Tuning a nanobody against a bacterial tRNA deaminase

The target is a tRNA(adenine(34)) deaminase from Pseudomonadota, a type of enzyme that converts adenosine to inosine in tRNA anticodons.

Target sequence: MASVLCPRRALGVQDHPQAIWYESALAMRRLAESWGDQPYGAVLVQGSAIIGNGPSRVVKNGNPDAHAEREAIRDAVATVGAEAVRGSVLYSTSRPCYTCERAAAKAGVARMYFGPALQDAGVPGGG

Starting nanobody: EVQLVESGGGLVKPGGSLRLSCAASGFTFSSYNTFWFRQAPGKEREFVSAIKRSGKIYYADSVKGRFTISRDNAKNSLYLQMNSLRAEDTAVYYCVTYTRSGRIITFYWGQGTLVTVSS

Backbone model:
């Protein structure tokens, strides 16, 4: 079948970070800050759409696990379902911590970018 | 060891006032963010108020204008002045802080003090 011989998509075409998604993560950080929460924000993007919004809710929920990255994933699962989250791209205002990376891997997140320079944190490592 | 001990809870009629205190020990009090949370029977814990180590203050919308958080660093104490109390303020109130290592947060909770607002 020709599928074995199909060229891989060019590196960076589907993984190219876009500043507009980082700006949305910053908006989530500002929302968290307005509640007195930890100053972190994240969004989860599938294709051309944000599917999950994640302001930090660590303080707001009294939950040390409610990091911005995990909140973006939780919101996405609640909004579009776990299957539709697979292949998505995470944008965070800060480098995802180990446990956030594990959560992203479990959810099937394909790539992670962070910070204003859109640093590539790569494919989330599983725990 | 971080220790937080609340006091000042009790029974009060609607419209009344109470002042909660939290005595803190085992850490440099002025270096930590401190919080009041509450939990009504059968409900999830709810953020009430915060005072950050910077002095910046936050309130939940449900208590803003009625409750005042303060602290006294010399006495290692956190306070919550509760005015215009309502039945829905009935809950166990907790004094809370956290430690941070990188992005990892560990909450420390006091044992709680019961506030009952009832006719």

The target site combines a largely nonpolar patch (V58, V59, G62, P64), an edge at W35 and G36, and a more polar region around Q38, Y40, H67 and E69. Nanobody residues F35, F37, F47, I105 and F107 cover the patch, K52 and Y58 meet the edge, and Y98, R100 and R103 reach the polar region.

Numbering runs sequentially along each chain, without an antibody scheme. Every swap is in the nanobody and is judged against the parent sequence, the best design so far. All structures and outcomes here are computed, not measured.

Step 1. Y98→T and F107→A, both in CDR3, are predicted to diminish binding sharply. In the parent sequence, Y98 hydrogen-bonds to target Q38, and F107 lies against target V58, G62, N63 and P64. With both rings gone, no reliable complex emerges.

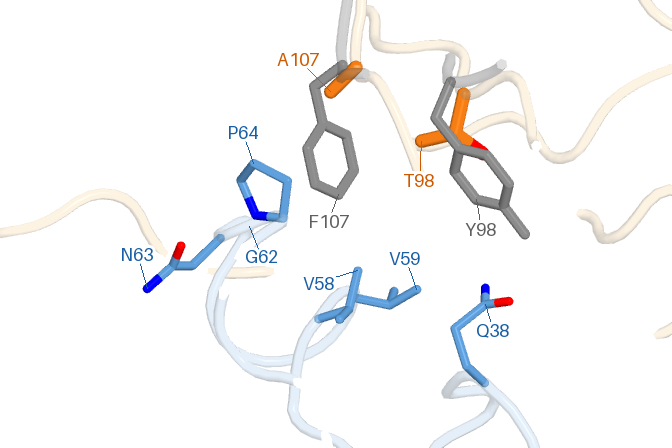
Y98→T and F107→A overlaid on the parent pose, with old side chains gray, new ones orange, and target Q38, V58, V59 and G62 to P64 blue. Here and below, any dashes link polar atoms that lie close in one sampled model; the text goes by what most predictions agree on, which may be fewer bonds.

Step 2. S54→D in CDR2 and I104→D in CDR3 are predicted to boost binding. Position 54 has no lasting target contact before or after, while D104 just grazes target H67. Such sparse contacts do not explain the gain. Both swaps carry forward.

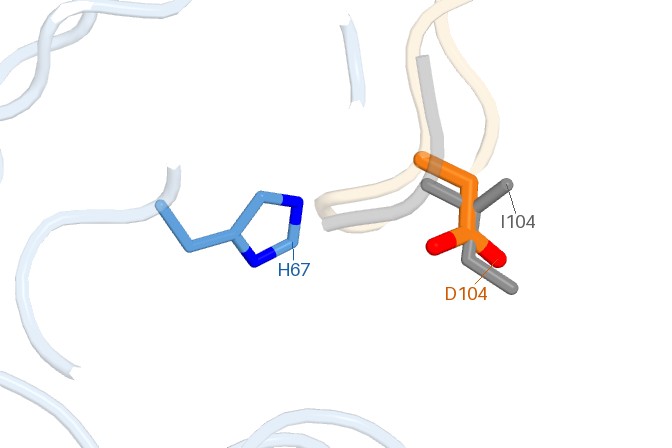
I104→D beside target H67.

Step 3. Y98→N with R103→N greatly diminishes predicted binding. R103 had rested on target Y40, formed a salt bridge with E69 and hydrogen-bonded to H67, S94 and R95. Asparagine lacks arginine's reach and charge, which may be why the variant finds no convincing pose, though losing Y98 could also matter.

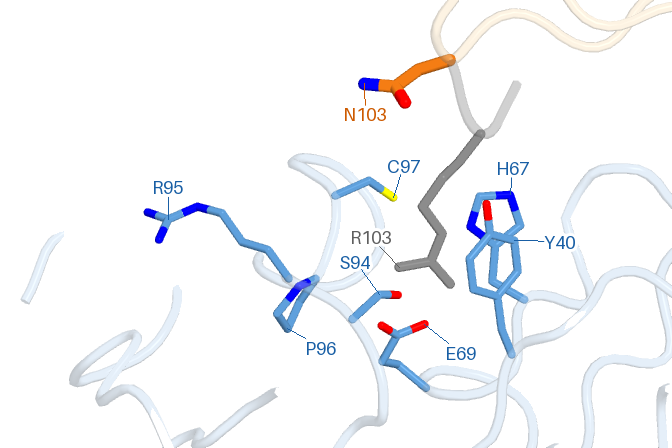
R103→N overlaid on the parent pose near target Y40, H67, E69 and R95.

Step 4. Pairing K52→V with R100→K is predicted to diminish binding severely. K52 had hydrogen-bonded to the backbone of target G36, and R100 to target Q38. Valine's side chain cannot make such a bond, and keeping a positive charge at 100 is not enough to secure a clear pose.

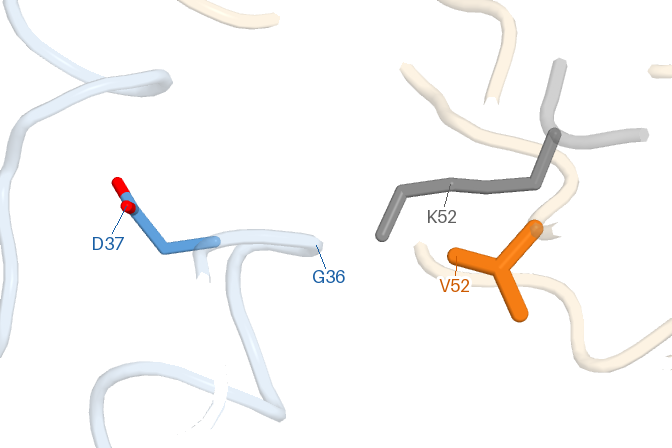
K52→V near target G36 and D37.

Step 5. F35→R in CDR1 and R100→Y strongly diminish predicted binding, leaving the pose uncertain. F35 had sat against target V59, a nonpolar neighbor that probably suits a charge poorly. The arginine that bonded to target Q38 goes too, so the effects cannot be separated.

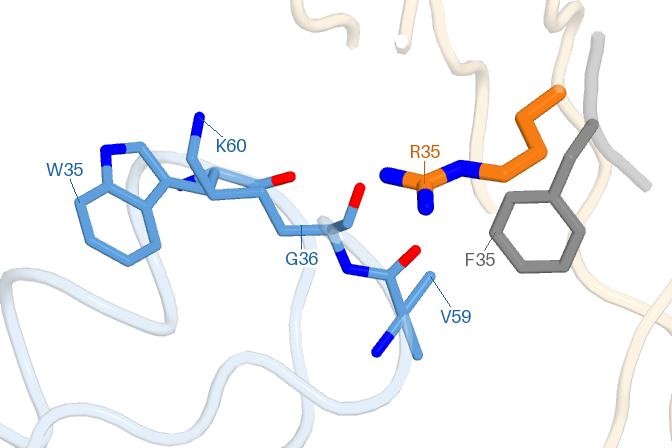
F35→R near target W35, G36, V59 and K60.

Step 6. F35→I alone is predicted to boost binding. Isoleucine only brushes target V59, but nanobody Y98 now rests on that valine, and framework F37 gains target K60 and N61. The smaller side chain may let its neighbors settle better, outweighing the loss of F47's contact with target V59, Y98's bond to Q38 and R103's bond to H67. The swap joins the parent sequence.

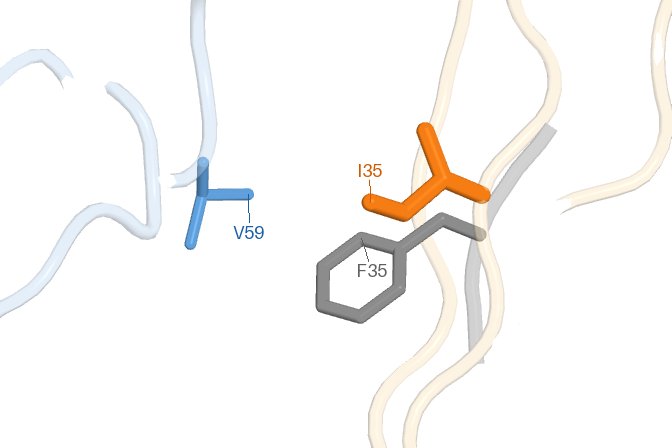
F35→I beside target V59.

Step 7. Y58→L and I105→V together diminish predicted binding. Each smaller residue covers less: L58 keeps target G36 but loses W35, and V105 keeps target V58 but loses Q38. Nanobody R103 regains its backbone bond to target H67, apparently without making up the difference.

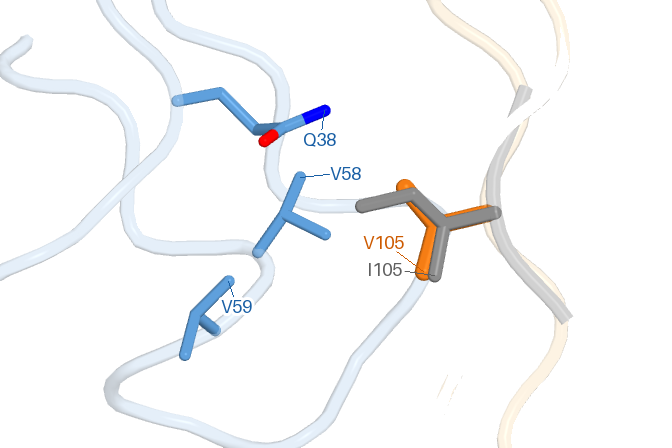
I105→V near target Q38, V58 and V59.

Step 8. With Y58→D and I105→G, predicted binding diminishes steeply and no dependable pose remains. A charge replaces the ring that lay on target W35 and G36, while glycine removes the side chain that met target Q38 and V58. Both plausibly cost nonpolar packing.

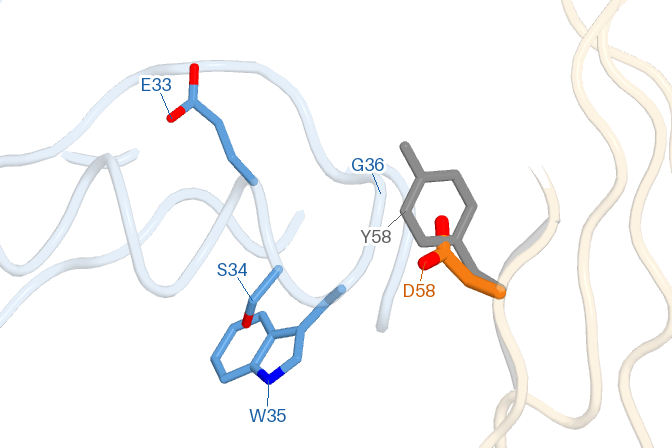
Y58→D overlaid on the parent pose beside target E33 to G36.

Step 9. K52→N leaves predicted binding about the same. The hydrogen bond and packing with target G36 disappear, while framework F47 picks up target K60. The lysine's contacts seem dispensable or readily offset, but the parent sequence stands.

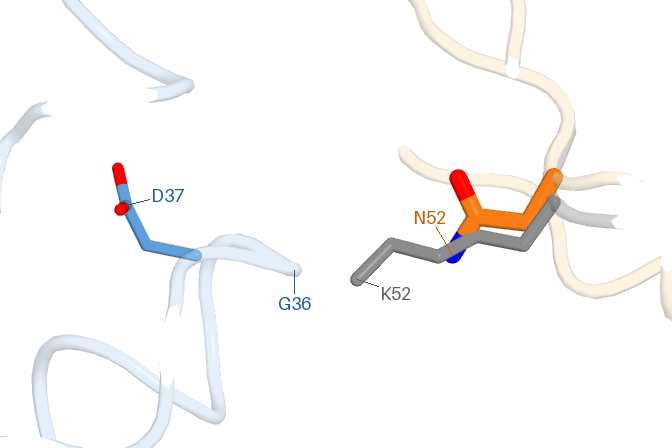
K52→N near target G36 and D37.

Step 10. R100→Q makes little difference to predicted binding. Arginine had leaned on target Q38, which glutamine scarcely reaches, while nanobody F47 and Y58 gain target K60 and S34, respectively. A charge at 100 appears unnecessary, though the swap is not kept.

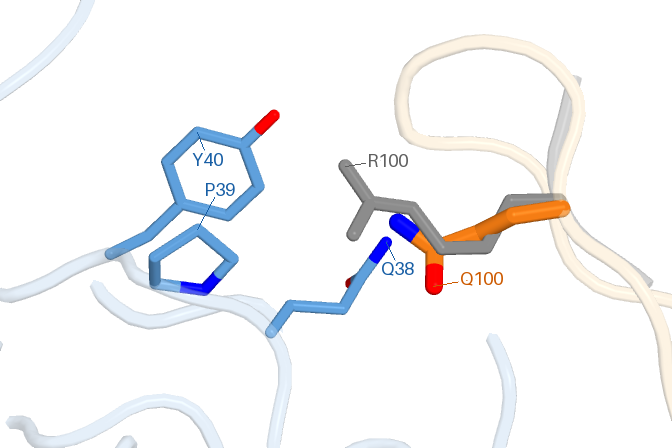
R100→Q near target Q38, P39 and Y40.

Step 11. F107→H is predicted to diminish binding sharply, and the nanobody can no longer be placed with confidence. Histidine keeps a ring, but a smaller, more polar one, probably a poor match for the target surface formed by V58, G62, N63 and P64.

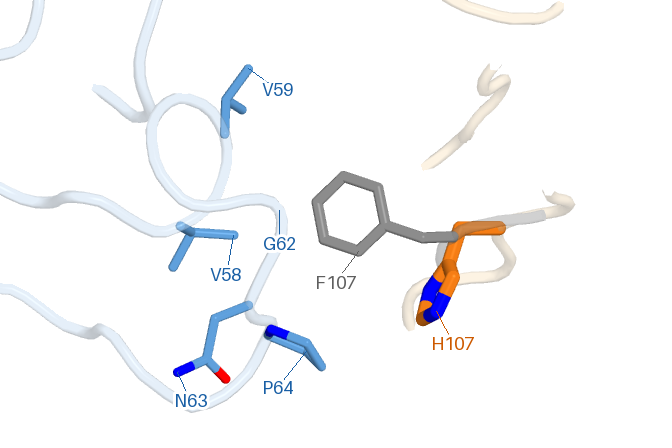
F107→H overlaid on the parent pose near target V58, V59 and G62 to P64.

Step 12. Y98→W plus F107→I greatly diminishes predicted binding, with no trustworthy pose. Tryptophan may crowd target V59 where tyrosine had fitted, and branched isoleucine may fail to span target V58 to P64 as a flat ring does. Staying hydrophobic is evidently not sufficient.

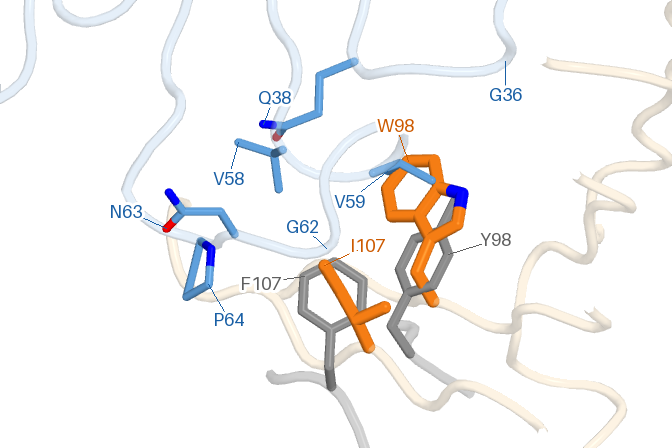
Y98→W and F107→I near target Q38, V58, V59 and P64.

Step 13. T34→M in CDR1 and Y58→L are predicted to diminish binding heavily. Nanobody position 34 makes no steady contact either way. L58 only skims target S34, W35 and G36, and nanobody K52 loses its hold on G36, suggesting that this whole edge loosens.

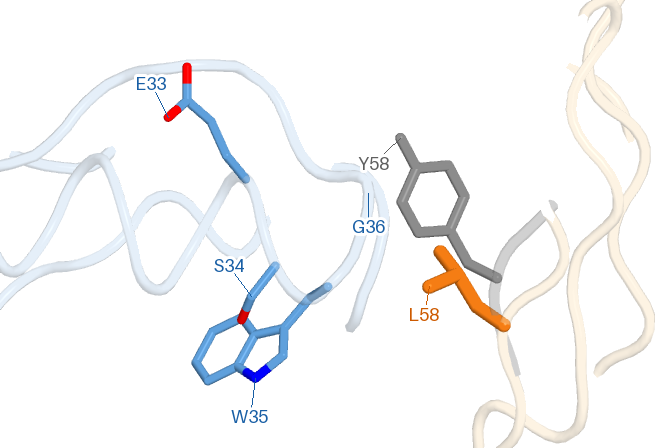
Y58→L beside target E33 to G36.

Step 14. K52→Y and Y58→N diminish predicted binding by a wide margin. Both new residues hydrogen-bond to the backbone of target W35, and Y52 still rests on G36. However, Y58's packing is gone and framework F37 loses target K60. The new bonds seem a poor trade for that buried surface.

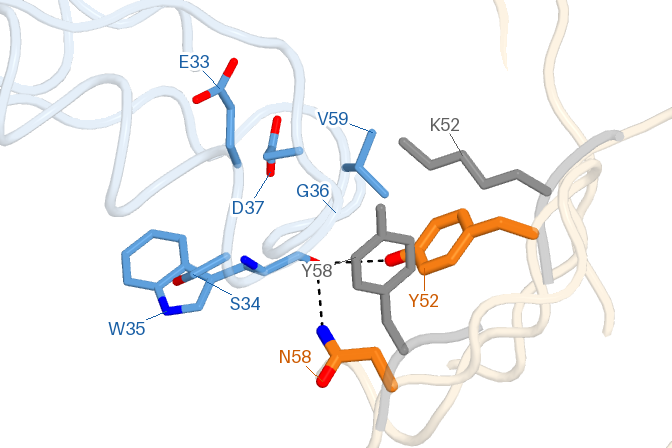
K52→Y and Y58→N near target E33 to D37 and V59.

Step 15. The reversion I35→F, combined with Y58→L, is predicted to diminish binding drastically, leaving no clear pose. It undoes the helpful swap beside target V59 and removes the ring from target W35 and G36, so both changes may contribute.

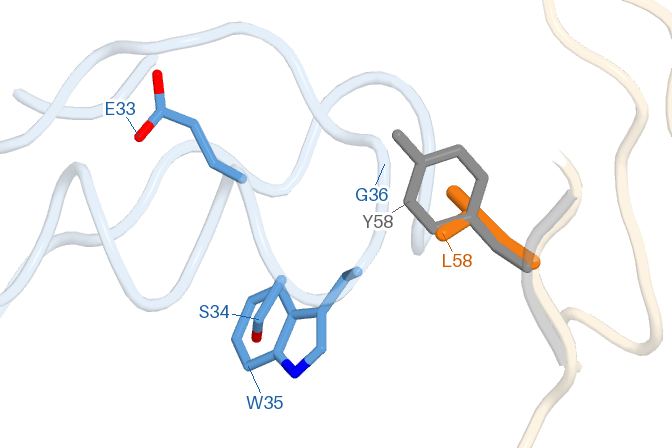
Y58→L overlaid on the parent pose beside target E33 to G36.

Step 16. F107→W strongly diminishes predicted binding. Tryptophan still meets target V58 and G62 but loses N63 and P64. The larger ring reaches less of the patch, which suggests that shape matters more here than bulk.

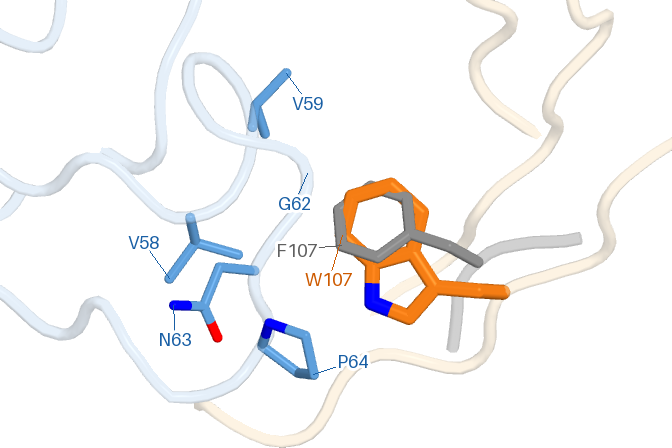
F107→W near target V58, V59 and G62 to P64.

Step 17. T34→L with I105→V is predicted to boost binding. Like the threonine, L34 has no steady target contact, and V105 keeps target V58 while losing Q38. Nanobody Y58 extends onto target S34, and R103 recovers its backbone bond to target H67. That bond also returned with valine in step 7, but neither swap is tested alone. Both carry forward.

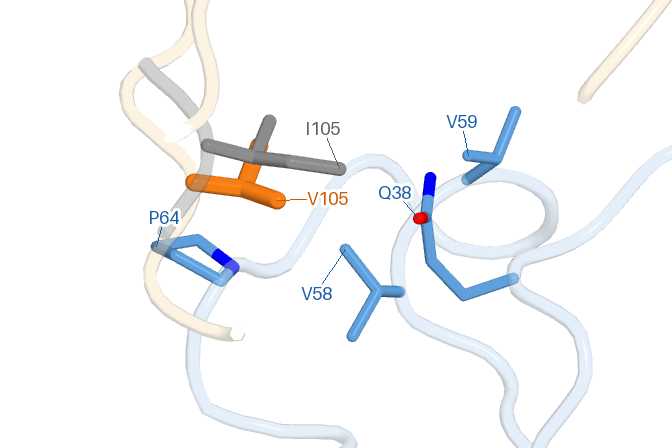
I105→V near target Q38, V58, V59 and P64.

Step 18. Y58→G and D104→N are predicted to diminish binding greatly. Glycine hardly reaches target S34, W35 and G36, and N104 loses the light touch on target H67. Nanobody F47 gains target W35 and V59, and K52 shifts its bond from target G36 to D37, but these adjustments apparently cannot compensate.

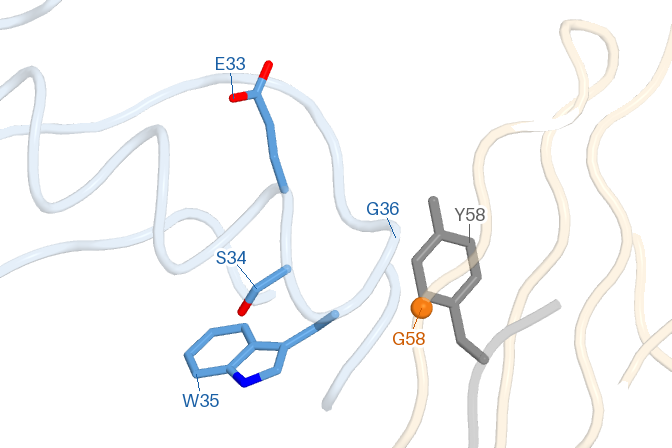
Y58→G beside target E33 to G36.

The best design comes from step 17. It carries T34→L, F35→I, S54→D, I104→D and I105→V, has a confidently modelled interface, and is predicted to bind far better than the start.

Final nanobody: EVQLVESGGGLVKPGGSLRLSCAASGFTFSSYNLIWFRQAPGKEREFVSAIKRDGKIYYADSVKGRFTISRDNAKNSLYLQMNSLRAEDTAVYYCVTYTRSGRDVTFYWGQGTLVTVSS

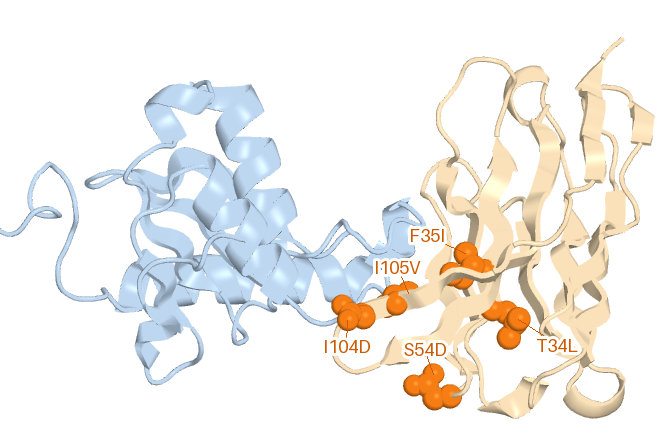
The final complex, with the target pale blue, the nanobody pale orange and side chains changed from the start as orange spheres.

Against this target, the predictions favor phenylalanine at nanobody position 107, spanning target V58, G62, N63 and P64. Y98 and V105 add packing on the target's valines, while framework F37, R45 and F47 engage target K60 to G62. Nearby, nanobody position 35 does better with isoleucine than phenylalanine.

They also favor tyrosine at 58, lying across target S34 to G36, and arginine at 103, paired with target E69, although these were only replaced alongside other swaps. Nanobody positions 52 and 100 are more forgiving, each accepting a neutral amide. The changes to avoid are replacing F107, even with another ring, stripping the ring from 58, and probably shortening R103 or putting a charge beside target V59.